User: An arginine juts from a loop at this site, right after a proline. The target is AmmeMemoRadiSam system protein A from Nannocystis, possibly just one domain, and the binder is a 63-residue minibinder.

Target: MAKAPFPEPLSEATRRWLLHLARRALRDSMAAKDPDARDLPVGVAERPVDPRLDAPARVFVSWHDVRELVGCIGSLEPWPNLEQAVVRYAVQAGLHDPRTSPARPSRWTRMNGEISVLGEPLQLECVGLEAIAEAVMPGRDGVILGIGSRQAVFLPVVWRQLPRPHDFLAALMRKAGLSPVHDGPKIRARTFLSETFGEPVVTPAHPSTATSHAGSNNLLVQYVH

Starting binder: MSLEELKAHPKIFPVFSDGEEFLEVTVEDFKRLSKKAQQGLIQLFKEDGEAYKTGELIFVKVN

A model of the two together, with the target as the first chain:
Amino acid sequence: MAKAPFPEPLSEATRRWLLHLARRALRDSMAAKDPDARDLPVGVAERPVDPRLDAPARVFVSWHDVRELVGCIGSLEPWPNLEQAVVRYAVQAGLHDPRTSPARPSRWTRMNGEISVLGEPLQLECVGLEAIAEAVMPGRDGVILGIGSRQAVFLPVVWRQLPRPHDFLAALMRKAGLSPVHDGPKIRARTFLSETFGEPVVTPAHPSTATSHAGSNNLLVQYVH
Amino acid sequence: MSLEELKAHPKIFPVFSDGEEFLEVTVEDFKRLSKKAQQGLIQLFKEDGEAYKTGELIFVKVN
Repeated sequence: MAKAPFPEPLSEATRRWLLHLARRALRDSMAAKDPDARDLPVGVAERPVDPRLDAPARVFVSWHDVRELVGCIGSLEPWPNLEQAVVRYAVQAGLHDPRTSPARPSRWTRMNGEISVLGEPLQLECVGLEAIAEAVMPGRDGVILGIGSRQAVFLPVVWRQLPRPHDFLAALMRKAGLSPVHDGPKIRARTFLSETFGEPVVTPAHPSTATSHAGSNNLLVQYVH
Repeated sequence: MSLEELKAHPKIFPVFSDGEEFLEVTVEDFKRLSKKAQQGLIQLFKEDGEAYKTGELIFVKVN
């Protein structure tokens, strides 16, 4: 099945600028509430001349600490301005994700930022879990599925964790509050392509630095209920 | 107000957190919403059981 056209990849300069902007926005928002954040390092970058920076875009931003998701926020509707979307969702993913705790300054150097820019979603013609599973392309397609106004979305990177279409779609249905058994015959889906790019992963120079937490002795390690 | 109408409201922004949909509205805008829109958001909270306030933002889970 043909996909909607997807734009040329962003330039490396534009990717670096957007990642830098995400970092700067997160630091500035942390610093508004926590003086320990004022001096957190943000690299140097120059804004390139690129008209796509001011164009509408569908954006997701995520922060990961090694293997752990710190937060991931985005929208399926285009925001009016790519730069504004990155700033908005970098801050929300880092500090205001309703499913996670706010990032602390102590995690700054361990975190990695990642940005996904989505193409326009294309409605699949088929209906139901079995037909959709045959139509999606693992590793390539982002998938939005649901019934009526209820929906959920997985970005293409999720295929790494759930490479089999039925497992992927079943997990996605549960995110939408739907039952694969009862709702499976009724679901509709849209697919999209995305461009995903992230900060370089930095390995600690000294393995023991990750264990020095003076404040951790008095903190409850809480899982989110 | 229906979920579809809430999602179309100019001050209510559907967003996704780790695949799950929430309706985002600022605390300030929530206070200025019509009673009908406020009640629609409250009903979603009662039905789905999840709403979060973080900083100036309110997130109400859709599913």

Model: That is the target's Arg99, which pairs with the binder's Glu20. All structures and binding outcomes here are computed, with no measured affinities behind them.

User: Each trial mutates the binder, starting from the best design so far. Does p.Ser17Met with p.Thr54Leu retain, exceed or fall short of the starting design's binding?

Model: It is predicted to fall short. Both strand positions trade a hydroxyl for a greasy side chain, losing hydrogen bonds to the target's Asp97 and His96, respectively. New packing against its Ile73 and Pro98 apparently cannot compensate.

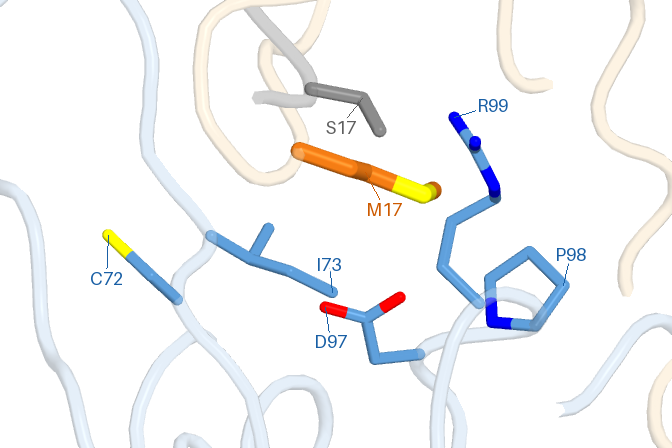
The p.Ser17Met site by target Ile73, Asp97 and Pro98, with the old side chain gray, the new orange and target residues blue. Throughout, dashed lines are the polar contacts of just the one model drawn; the discussion ignores those that don't recur across predictions.

User: What do p.Gly19Trp and p.Glu20Leu do to the strength of the complex?

Model: They weaken it greatly in the prediction, leaving no reliable binding mode. The binder's loop residue Gly19 bonds backbone to backbone with target Val153, where tryptophan may not fit. Leucine cannot make Glu20's salt bridges to target Arg99 and Lys175.

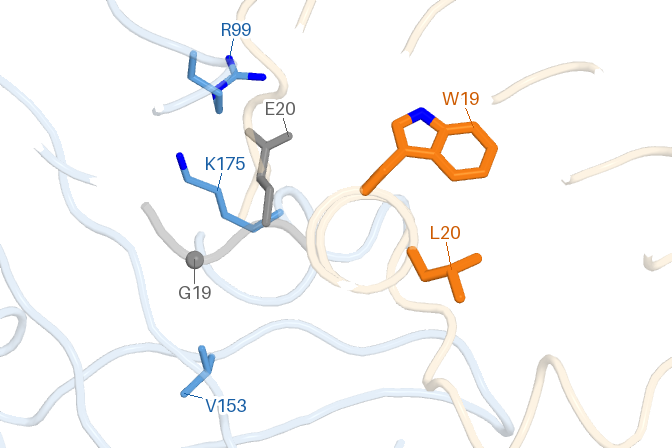
The p.Gly19Trp and p.Glu20Leu variant overlaid on the earlier pose, by target Arg99, Val153 and Lys175.

User: With p.Phe45Glu, p.Tyr52His and p.Lys53Glu, would the binder lose grip?

Model: No, its predicted grip tightens, making this the best design so far. Positions 45 and 53 previously made no lasting contact. Now Glu45, on the third helix, hydrogen-bonds to the target's backbone at Asn218, Leu219 and Leu220, probably capping the helix that starts there. Glu53 bonds to target Tyr223, and His52 adds a bond to the backbone of target Pro98. Any of the three could contribute.

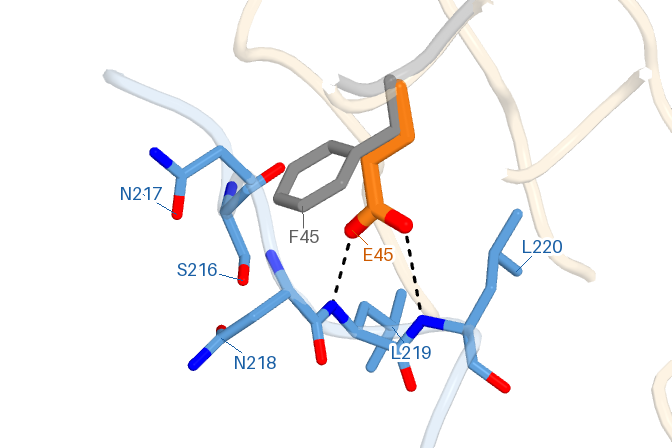
The p.Phe45Glu site by target Asn217 to Leu220, with the old binder overlaid on the new pose.

User: How does p.Glu4Tyr with p.Glu24Lys compare with that design?

Model: Its predicted binding falls far short. Position 4 only grazes target Ser149 either way. On the second strand, Glu24's salt bridge to target Arg88 and hydrogen bond to target Gln92 give way to adjacent positive charges, suggesting repulsion.

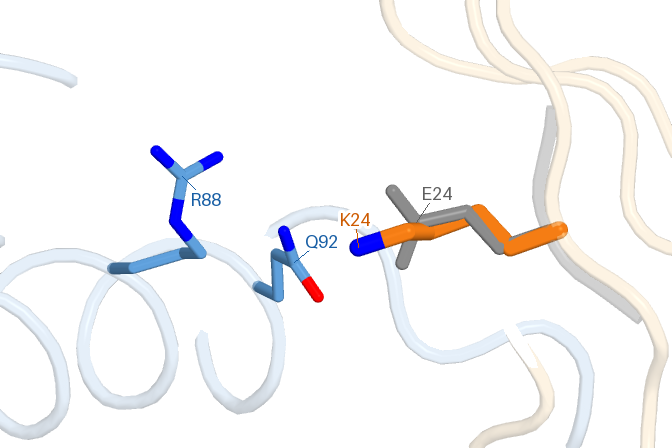
The p.Glu24Lys site by target Arg88 and Gln92.

User: What do p.Leu3Gly, p.Phe13Tyr and p.Asp18Tyr do to the complex?

Model: They are predicted to weaken it. Gly3 stops touching target Ser149 and may loosen the binder's first helix, while Tyr13 still rests on target Trp79. Tyr18 packs more widely but loses the salt bridge to target Lys175 and the backbone pairing with target Cys72.

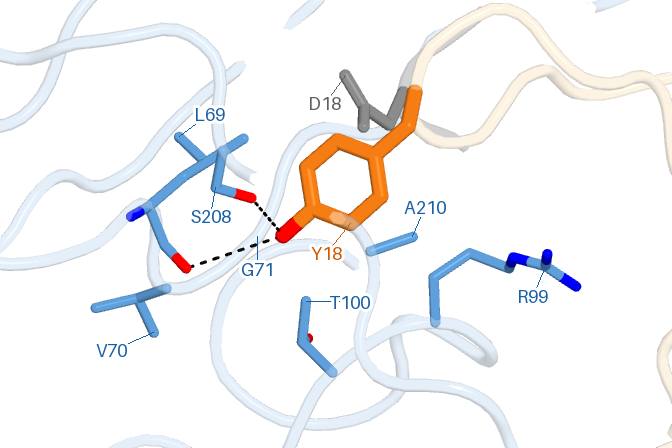
The p.Asp18Tyr site by target Leu69, Gly71 and Arg99.

User: Would p.Phe22Ile with p.Gln38Ile cost any grip?

Model: Yes, the modelled grip loosens. Phe22's ring covers target Pro98 and Arg99, whereas isoleucine reaches only the proline. Position 38 also draws back from target Val224, so lost packing may explain it.

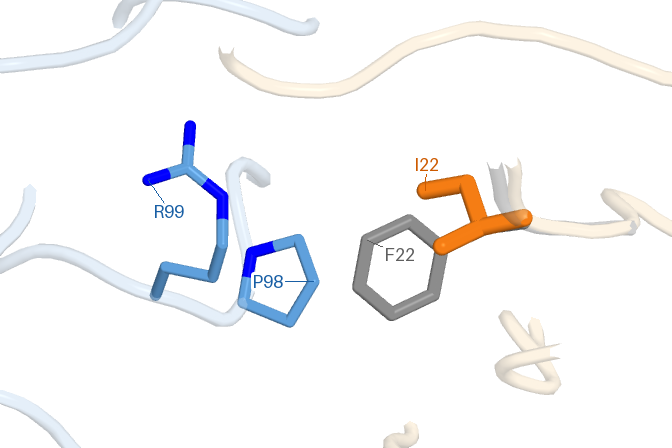
The p.Phe22Ile site by target Pro98 and Arg99.

User: Does p.Gly49Ala with p.Ala51Phe retain, exceed or fall short of the best design so far?

Model: It falls short in predicted binding. Loop position 49 stays peripheral. Phe51 adds packing on target Leu220 but loses alanine's backbone pairing with target Ser216, and the binder's Glu45 sheds contacts. Bulk may displace this target segment.

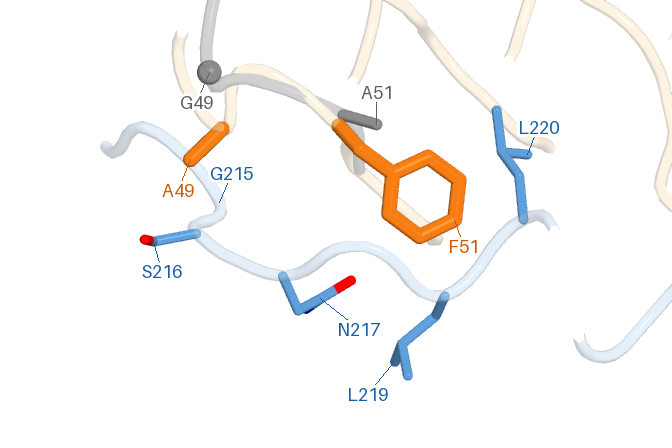
The p.Gly49Ala and p.Ala51Phe sites by target Gly215, Ser216, Leu219 and Leu220.

User: What is the effect of p.Phe16Lys, p.Glu20Gln and p.Val62Tyr?

Model: The predicted complex is much weaker, with no dependable placement of the binder. Phe16 nestles among target Phe60, Leu76, Ala152 and Val153, a nonpolar pocket likely to resist lysine. Gln20 also removes the charge facing target Arg99, while Val62 only brushes target Arg150.

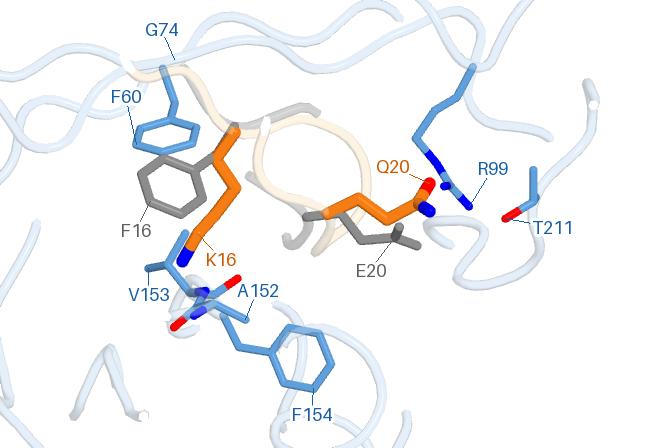
The p.Phe16Lys and p.Glu20Gln variant overlaid on the earlier pose, by target Phe60, Arg99, Ala152 and Val153.

User: Would a binder with p.His52Leu and p.Glu53Gln hold less tightly?

Model: Yes, its computed hold loosens. Leucine cannot make histidine's bond to the backbone of target Pro98. Gln53 keeps its contacts with target Leu219 and Tyr223, pointing toward position 52, though the lost charge could matter too.

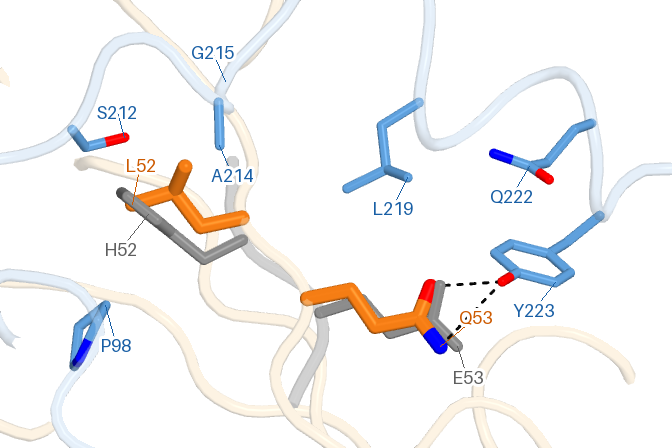
The p.His52Leu and p.Glu53Gln sites by target Pro98, Leu219 and Tyr223.

User: Where does p.Asp18Gln with p.Glu24Gln stand against the best design so far?

Model: It exceeds it in predicted binding and takes its place. Gln18 gives up the salt bridge to target Lys175 but keeps its backbone bonds and adds a hydrogen bond to target Asp97. Gln24 hydrogen-bonds to target Arg88 and Gln92. Neutral amides, which both donate and accept hydrogen bonds, may suit these mixed surroundings.

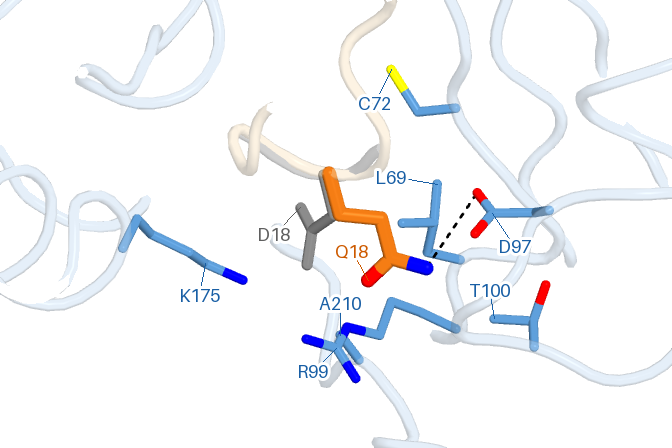
The p.Asp18Gln site by target Cys72, Asp97, Arg99 and Lys175.

User: What do p.Gln38Leu, p.Glu45Asp and p.Lys61Glu do to binding?

Model: They weaken it, by prediction. Asp45 loses all of glutamate's contacts with target Asn217 to Leu220, probably being too short. Leu38 drifts from target Val224. Glu61 removes a positive charge near target Arg99 but forms no salt bridge.

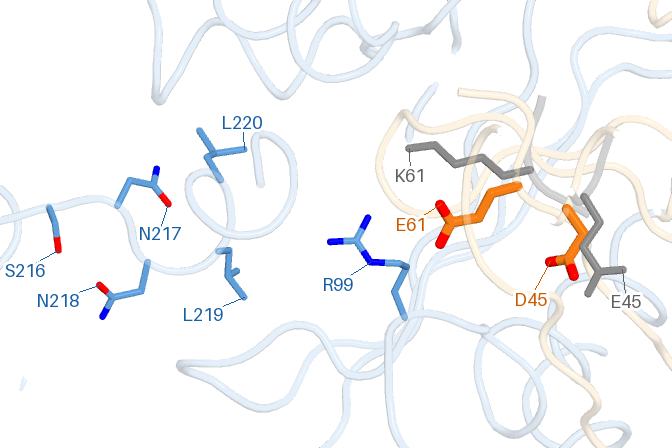
The p.Glu45Asp and p.Lys61Glu sites by target Arg99 and Asn217 to Leu220.

User: Would p.Gln18Val, p.Lys35Trp and p.Glu50Leu loosen the grip?

Model: Yes, that is the prediction. Val18 loses the bonds to target Cys72 and Asp97, and Leu50 loses a salt bridge to target Arg99. Trp35 gains packing on target Val224, apparently too little in exchange.

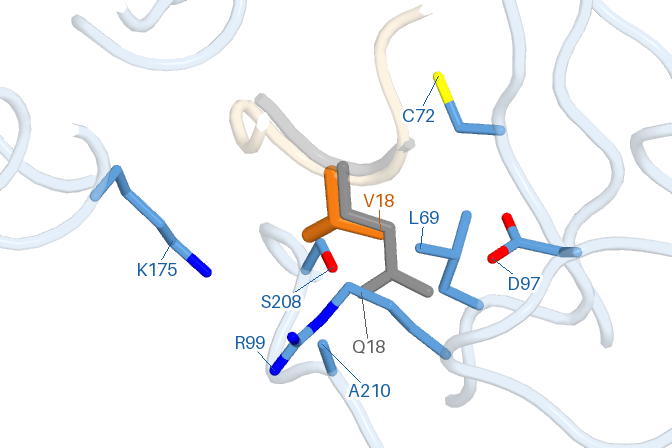
The p.Gln18Val site by target Leu69, Cys72, Asp97 and Arg99.

User: How does binding compare with p.Phe13Trp, p.Glu21Gln and p.Phe59Gly?

Model: It is predicted to fall far short. Trp13 adds hydrogen bonds to target Ser75 and Tyr89, but Gln21 leaves target Gln151 for the backbone of Ser149. Gly59 abandons target Pro98 and may destabilize the binder's fourth strand.

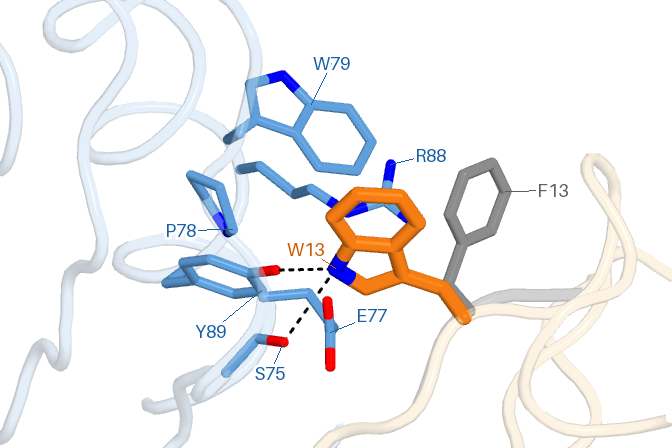
The p.Phe13Trp site by target Ser75, Trp79 and Tyr89.

User: What do p.Phe13Leu, p.Leu41Val and p.Phe59Tyr do to the complex?

Model: Nothing notable is predicted, and the best design so far stands. Leu13 still meets target Trp79, Val41 settles against target Leu220, and Tyr59 keeps target Pro98 while bonding to the backbone of His96. Small packing losses elsewhere may offset these gains.

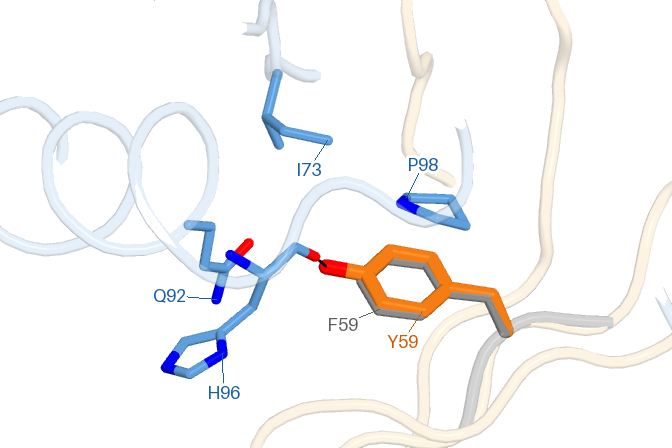
The p.Phe59Tyr site by target His96 and Pro98.

User: Would the binder lose grip with p.Glu21Asp and p.Gly49Leu?

Model: Yes, its predicted grip loosens sharply. The shorter Asp21 loses glutamate's hydrogen bond to target Gln151, and the binder's Phe16 loses contact with that residue too. Leu49 hardly meets the target but might strain a loop that prefers glycine.

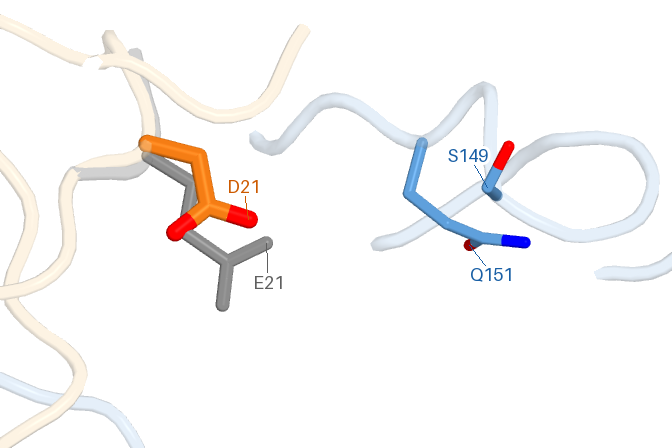
The p.Glu21Asp site by target Ser149 and Gln151.

User: Does p.Leu41Glu with p.Thr54Val retain, exceed or fall short of the best design so far?

Model: It falls far short in the prediction. Valine matches threonine's shape but cannot hydrogen-bond to target His96. Glu41 loses a glancing contact with target Leu220, and the binder's Val27 and Phe30 come off target Tyr223. A charge may unsettle that nonpolar patch.

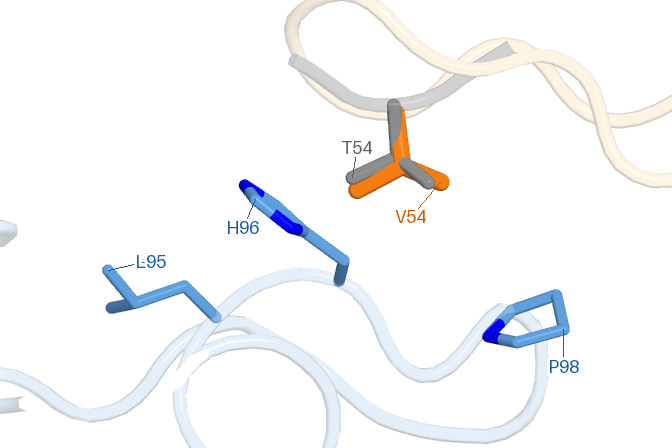
The p.Thr54Val site by target Leu95, His96 and Pro98.

User: Which design is best overall?

Model: The one carrying p.Asp18Gln, p.Glu24Gln, p.Phe45Glu, p.Tyr52His and p.Lys53Glu. It is predicted to bind far better than the start, with a confidently modelled interface.

Final binder: MSLEELKAHPKIFPVFSQGEEFLQVTVEDFKRLSKKAQQGLIQLEKEDGEAHETGELIFVKVN

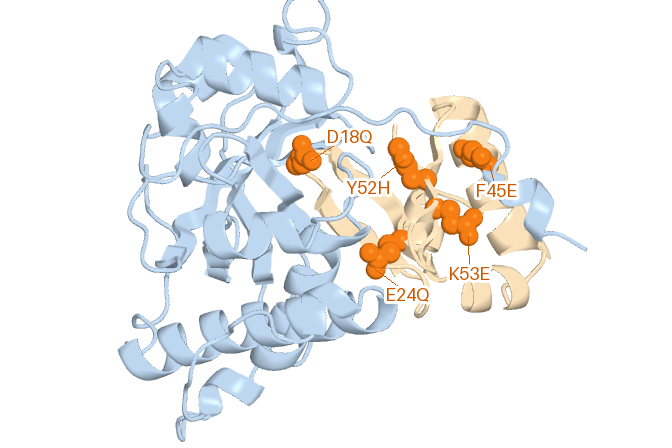
The final complex, with the target pale blue, the binder pale orange and side chains that differ from the start as orange spheres.

User: So what does this target want from a binder?

Model: Since mutations come in groups, each position's role is an inference. The predictions favor an aromatic Phe16 in the pocket by target Phe60, a tiny Gly19 against Val153, and rings at binder positions 22 and 59 over Pro98.

Around that core they favor polar side chains with the right reach: Ser17 and Gln18 for target Asp97, Glu20 and Glu50 for Arg99, Glu21 for Gln151, Gln24 for Arg88 and Gln92, His52 for Pro98's backbone, and Thr54 for His96. At the target's C-terminal helix, they favor the binder's Glu45 as a cap, Glu53 beside Tyr223, and nonpolar packing from Val27, Phe30 and Ile42.

They disfavor a positive charge at binder position 24, a charge at 16 or 41, shortening Glu21 or Glu45, enlarging Gly19, Gly49 or Ala51, and trading hydrogen bonds for greasy bulk.